Interviewer: The target is a bacterial toxin, and the binder is a nanobody of 117 residues.

The target's sequence: MKAFCWDAEKNKQLKAERGVQFEQVVLAIQQGQLLDILQHHNPEKYPHQRIFIVKFNNYIYCVPFIEDDQTIFLKTIIPNRKMTKRYRGS

The starting nanobody: QLQLVESGGGLVQAGGSLRLSCTASGSVSRMGWFRQGPGKEREFVAVIFWRSGTPYYVDSVKGRFTISRDNAKNTLYLQMNSLKSEDTAVYYCAANRRPGDADYRYWGKGTRVTVSS

Folding the sequences together gives this model.
């Protein structure tokens, strides 16, 4: 089973600067608020990276991650107005 | 509008297998399975993103359950192997028609899975 992990200093930075943290991403995924999993937009440069599209705080976030045999490493949390509009639908 | 009809639940011995099905009456952007065990809150199990066929599973079922779809039949499947007593629950099919709606708007009535020792 794979564990979610991240850089602790990046998590502190995200909390201080954006009011979000990786624990919120994990909870959203566990609660079924995973809207999509996308390929990285530059797969030639980052072939082992994908992007979780998740909802929390009434907003949609792009969360790039790297997956290996034992872990899912969450890199950052990007709020995105264009992605929010794309995935809010109706 | 969108109707979801589950089937395939039943009584099975621990270590056994079941396959759940859910047929949707119209187009979907994603479909998934939730379950509610006795005395527990409903919990997410697995999802498939319809266009890509990409699945995602909670850790407790990864390696034992396989979610899949048949586009021609508009049907979602959950193959459940190596069943444990903790998998005992009512299993609900859920879906969204639009990719941006984070809340699942459409739900089946559920199908009961009982795993006995």
């Amino acid at each position: 089973m794979k564990a979610f992990c991240w850089d602790a200093e990046k998590n502190k930075q995200l909390k201080a600067e954006r009011g979000v943290q990786f624990e919120q991403v994990v909870l959203a995924i566990q609660q079924g608020q995973l809207l999509d999993i996308l390929q990285h937009h530059n797969p030639e440069k980052y072939p082992h990276q994908r992007i979780f599209i998740v909802k929390f705080n009434n907003y949609i976030y792009c969360v790039p991650f790297i997956e290996d045999d034992q872990t899912i490493f969450l890199k950052t949390i990007i709020p995105n107005r264009k992605m929010t509009k794309r995935y809010r639908g109706s | 509008q969108l109707q979801l009809v589950e089937s395939g639940g039943g009584l099975v011995q621990a270590g056994g297998s079941l396959r759940l099905s859910c047929t949707a009456s119209g187009s979907v952007s994603r479909m998934g399975w939730f379950r509610q065990g006795p005395g527990k809150e409903r919990e997410f199990v697995a999802v498939i993103f319809w266009r890509s066929g990409t699945p995602y599973y909670v850790d407790s079922v990864k390696g034992r359950f396989t979610i899949s779809r048949d586009n021609a039949k508009n049907t979602l499947y959950l193959q459940m192997n190596s069943l444990k007593s903790e998998d005992t629950a009512v299993y609900y099919c859920a879906a969204n028609r639009r990719p941006g709606d984070a809340d699942y708007r459409y739900w089946g009535k559920g199908t009961r899975v009982t795993v006995s020792s």

Where do they meet?

Designer: Around a strand of the target and the loop leading into it. Binder F49 lies across target L34, L35, D36 and I37, with binder R30, F44, Y56 and A102 also making contact. Numbering is sequential along each chain, without an antibody scheme. All structures and effects on binding here are computed predictions, not laboratory measurements.

Interviewer: What happens with the binder mutant F49→W/Y56→L/R98→Y/G100→Y?

Designer: It is far less likely to bind than the start, by the model. Originally, F49 covers the target strand and Y56 rests against target I29, L34 and I37, while R98 and G100 only graze the toxin. The mutant has no reliable placement, and no single edit can be blamed.

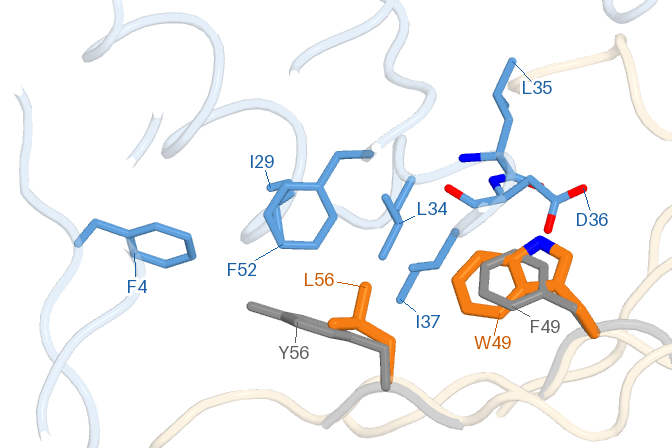
F49→W and Y56→L are overlaid on the earlier pose near target I29, L34 and I37, with old side chains gray, new ones orange and target residues blue. Throughout, dashed lines are the polar contacts of just the one model drawn; the text goes by what most predictions agree on, which may be fewer bonds.

Interviewer: And T54→Y?

Designer: The model finds it about as likely to bind as the start. Threonine brushes target I37 and R50, whereas tyrosine settles against both, and hydrogen bonds appear elsewhere. The extra contacts bring no clear benefit, so the edit is not kept.

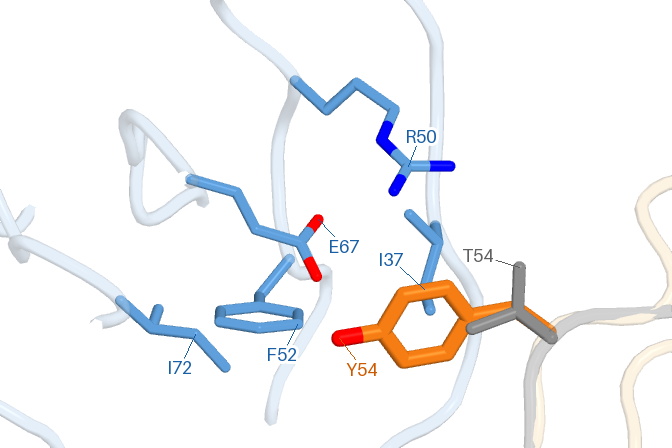
T54→Y appears beside target I37 and R50, with the old binder laid onto the new pose.

Interviewer: What about F49→Y/P55→I/G100→Y/D103→T?

Designer: Binding is predicted to be far less likely, and no convincing complex forms. Of the four original residues, only F49 has substantial contact. An added hydroxyl may suit that largely hydrophobic patch poorly, but the other edits could also be responsible.

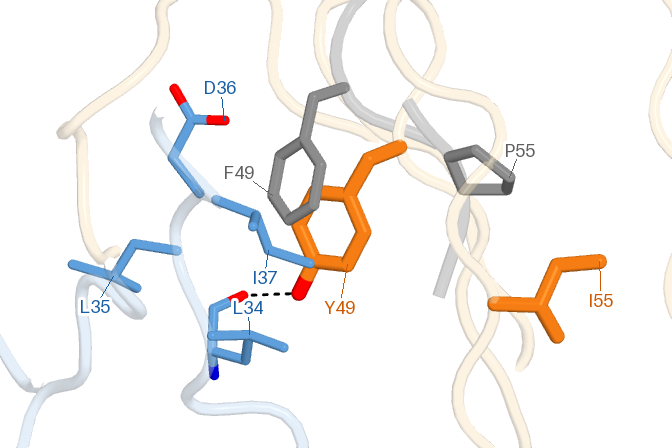
F49→Y and P55→I are shown with target L34, L35, D36 and I37.

Interviewer: How does R30→F fare?

Designer: By the model, it is much less likely to bind. Arginine leans on target L35, and with phenylalanine the binder has no dependable pose. A hydrophobic neighbor apparently does not ensure that a rigid ring can replace a flexible, charged chain.

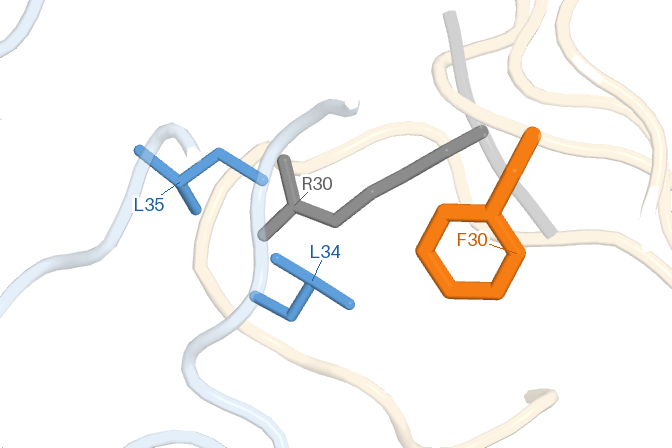
R30→F is shown beside target L34 and L35.

Interviewer: And D101→Y?

Designer: This mutant is far less likely to bind, according to the model. The aspartate, in the binder's third recognition loop, only skims target L35 and Y87. Tyrosine leaves the placement uncertain, which those faint contacts do not explain.

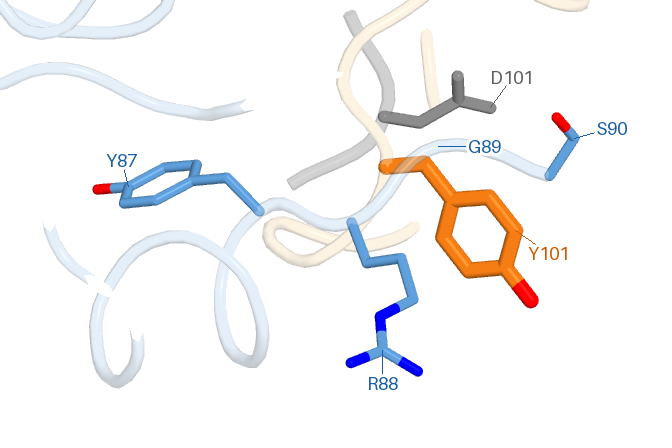
D101→Y appears near target Y87, R88, G89 and S90.

Interviewer: What does G100→P do?

Designer: It makes binding more likely in the model, giving a new best design so far. Glycine hardly reaches target I60, R86 and Y87, while proline sits against the Y87 ring. Proline often pairs well with aromatic rings, and it may also steady the loop.

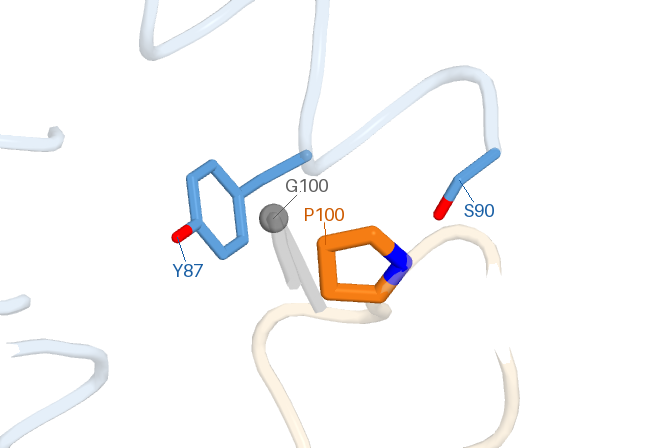
G100→P is shown near target Y87 and S90, with the old binder laid onto the new pose.

Interviewer: With P100 in place, what about R51→K/T54→S/P55→A/A102→W?

Designer: The model rates it more likely to bind, and all four edits carry forward. Alanine at 102 touches target K55 and Y87, whereas tryptophan spans target L35, I60, M83 and Y87, a hydrophobic group suited to a broad ring. Binder position 54 trades contact with target I37 for a hydrogen bond to target R50. Binder positions 51 and 55 make no consistent contact before or after. Meanwhile, binder P100 leaves target Y87, and binder D103 loses its salt bridge to target K55. This mutant alone cannot apportion the credit.

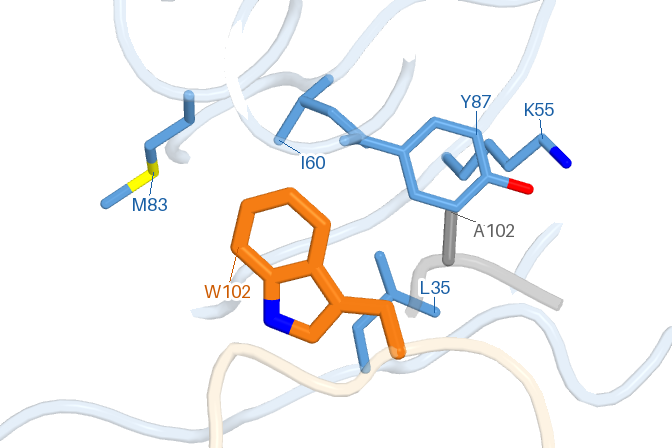
A102→W is shown among target L35, K55, I60, M83 and Y87.

Interviewer: What comes of W102→M?

Designer: It is far less likely to bind than the best design so far, by the model. Methionine merely grazes target Y87 and loses tryptophan's other partners. Binder D103 also loses its hydrogen bond and packing with that tyrosine. Being hydrophobic seems insufficient here.

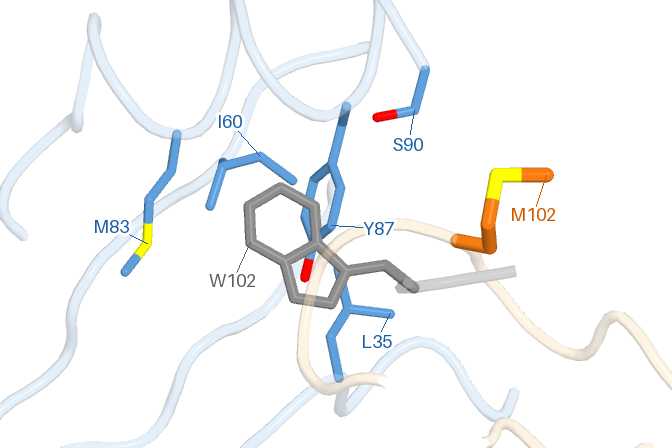
W102→M appears with target L35, I60, M83 and Y87.

Interviewer: And S54→I/P99→T/W102→V/D103→I?

Designer: The prediction makes binding far less likely, with no trustworthy pose. The edits remove the tryptophan ring and the side chains that hydrogen-bond to target R50 and Y87, along with a proline that brushes target D36. Their effects cannot be separated.

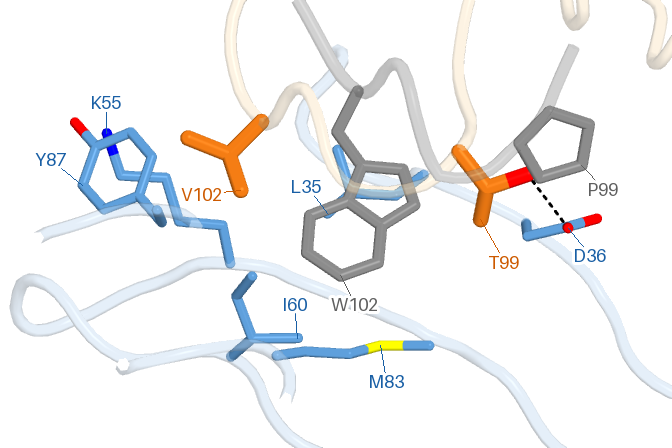
W102→V and P99→T are shown near target L35, D36, I60 and Y87.

Interviewer: What about W102→A alone?

Designer: That is less likely to bind, by the model. Alanine still meets target L35 and Y87 but misses I60 and M83, and binder D103 loses its hold on target Y87. This reversal shows that tryptophan contributes, plausibly through its reach.

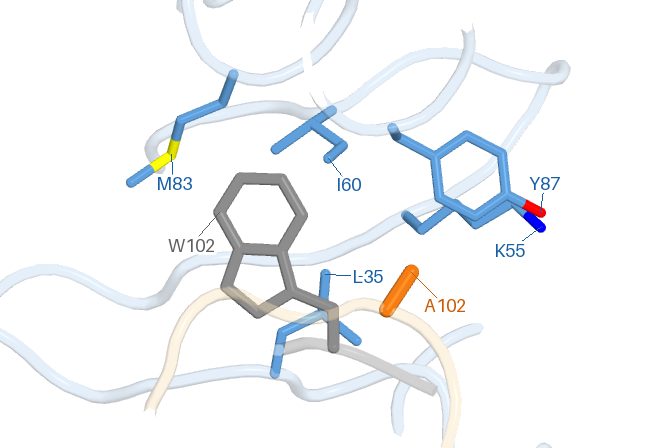
W102→A appears among target L35, K55, I60, M83 and Y87.

Interviewer: And S54→T?

Designer: In the model, binding becomes less likely. Serine's hydrogen bond to target R50 gives way to contact with target I37. Both side chains carry a hydroxyl, so threonine's extra methyl may favor an orientation that forgoes the bond.

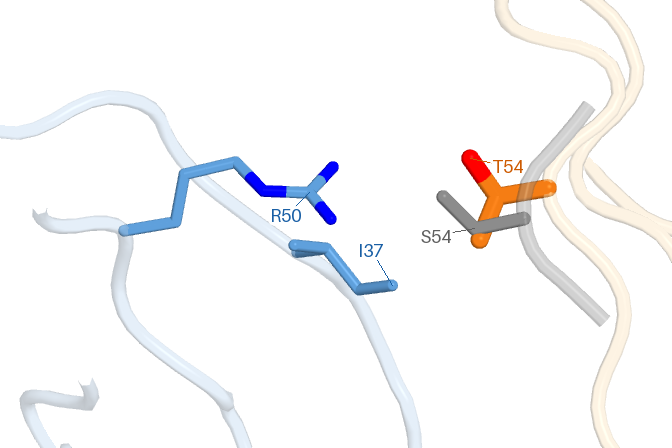
S54→T is shown beside target I37 and R50.

Interviewer: How does R30→G/S54→Y/Y56→V/R105→M turn out?

Designer: It is much less likely to bind, and the model cannot place it reliably. Beforehand, binder R30 hydrogen-bonds to the backbone of target L34, binder S54 bonds to target R50, and binder Y56 lies against target L34, I37 and F52. Binder R105 scarcely meets the toxin. Any of several losses could matter.

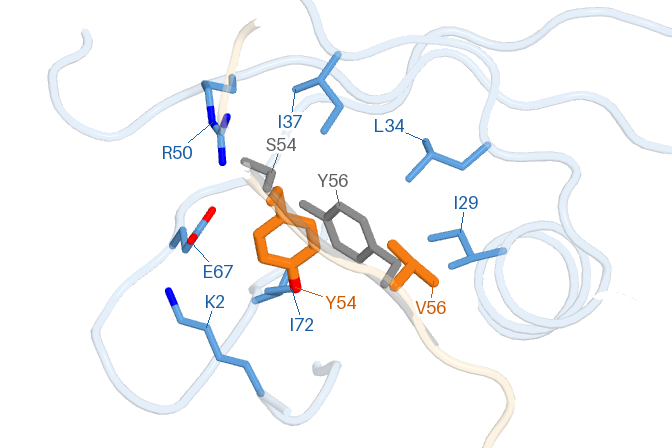
Y56→V and S54→Y are overlaid on the earlier pose near target I29, L34, I37 and R50.

Interviewer: What about S52→G?

Designer: The predicted likelihood of binding is about unchanged. Serine has only a glancing contact with target R50, and glycine has no steady one, so little seems to be at stake. Serine stays.

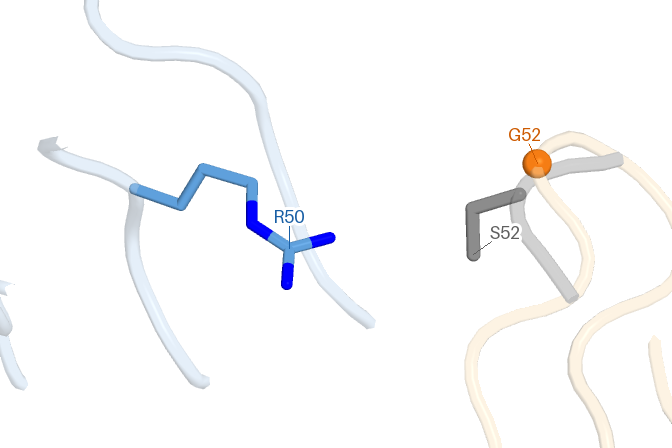
S52→G is shown near target R50.

Interviewer: And W102→V by itself?

Designer: The model judges it less likely to bind. Valine contacts target L35, K55 and Y87 but not I60 or M83, and binder D103 again lets go of target Y87. Since valine and alanine both cost less than methionine, size alone cannot explain this position.

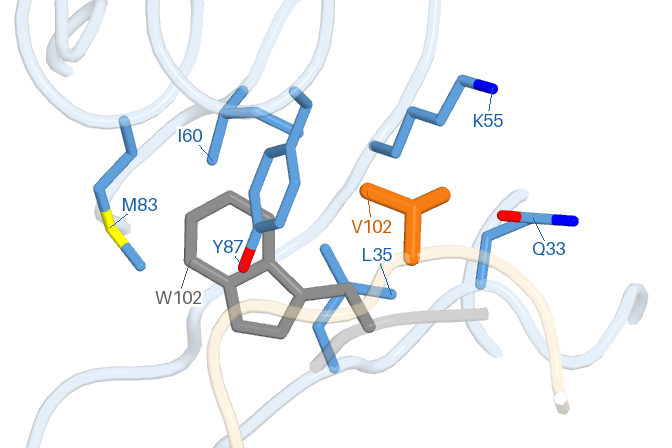
W102→V appears with target L35, K55, I60, M83 and Y87.

Interviewer: What happens with D103→W?

Designer: By the model, binding is far less likely. Aspartate nestles against target Y87 and hydrogen-bonds to it, while the mutant finds no credible pose. Lost polar pairing or added bulk could be the cause.

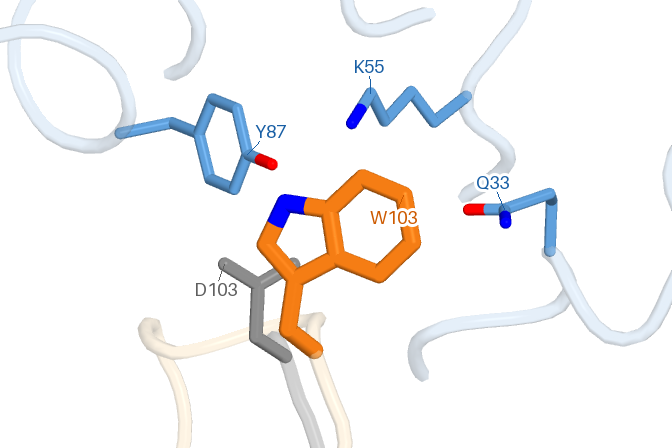
D103→W is overlaid on the earlier pose near target Q33, K55 and Y87.

Interviewer: And F49→L/Y56→L/W102→E/D103→I?

Designer: This one is predicted to be far less likely to bind, with its placement unresolved. It removes the rings covering target L34 through I37, puts a charge where tryptophan meets hydrophobic residues, and drops the aspartate bonded to target Y87. Each is a plausible cost, though none is isolated.

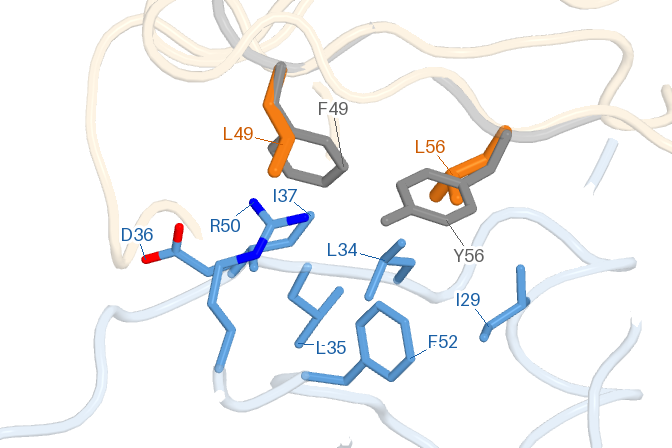
Y56→L and F49→L are overlaid on the earlier pose near target L34, L35, I37 and F52.

Interviewer: What does D101→Q do?

Designer: It is far more likely to bind, by the model, and the edit is kept. Aspartate has no consistent contact here, and glutamine only brushes target L35, Y87 and S90, but its neighbors shift. Binder P100 returns to target Y87. Binder W102 leaves target L35 and M83 and gains packing and a backbone hydrogen bond with target K55, while binder D103 loses its hydrogen bond to target Y87. The benefit may come from reseating the loop. Removing the charge is probably not the whole explanation, given how tyrosine fares here in the starting design.

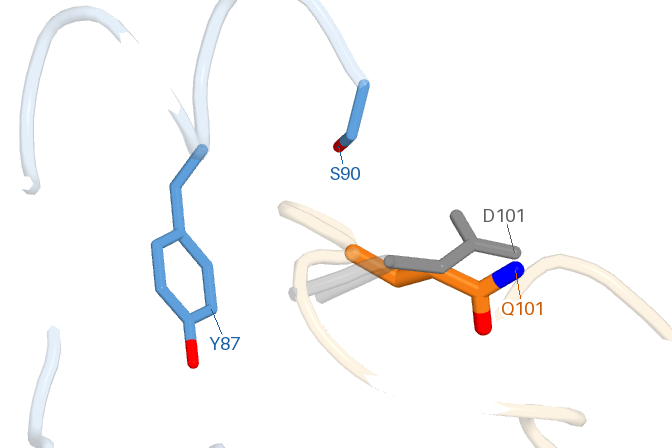
D101→Q is shown near target Y87 and S90.

Interviewer: Which design is best overall?

Designer: The one carrying R51→K/T54→S/P55→A/G100→P/D101→Q/A102→W. The model finds it far more likely to bind than the start and is confident of its interface.

Its sequence: QLQLVESGGGLVQAGGSLRLSCTASGSVSRMGWFRQGPGKEREFVAVIFWKSGSAYYVDSVKGRFTISRDNAKNTLYLQMNSLKSEDTAVYYCAANRRPPQWDYRYWGKGTRVTVSS

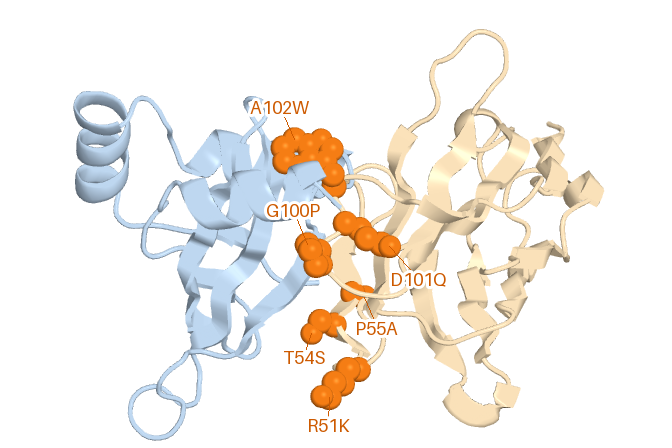
The whole final complex shows the target in pale blue and the binder in pale orange, with side chains that differ from the start as orange spheres.

Interviewer: What does this target want from a binder?

Designer: The predictions favor aromatic cover over target L34 through I37, supplied by binder F49 and Y56, although those two are only ever edited alongside others. Around them, they favor binder R30, bonded to the target backbone, and a small serine at 54, bonded to target R50. Binder F44, Y57 and D59 add contacts around target Q30, with no alternatives tried.

In the binder's third loop, they favor proline at 100 against target Y87, neutral, polar glutamine at 101, and tryptophan at 102 against target K55, I60 and Y87. Binder D103 completes this patch with a salt bridge to target K55 in the final design.

They argue against phenylalanine at binder position 30, threonine at 54, tyrosine at 101, tryptophan at 103, and methionine, valine or alanine at 102. Binder position 52 tolerates glycine, and K51 and A55 have no demonstrated benefit of their own. A large ring is favored at 102, but adding rings elsewhere brings no predicted gain in these mutants.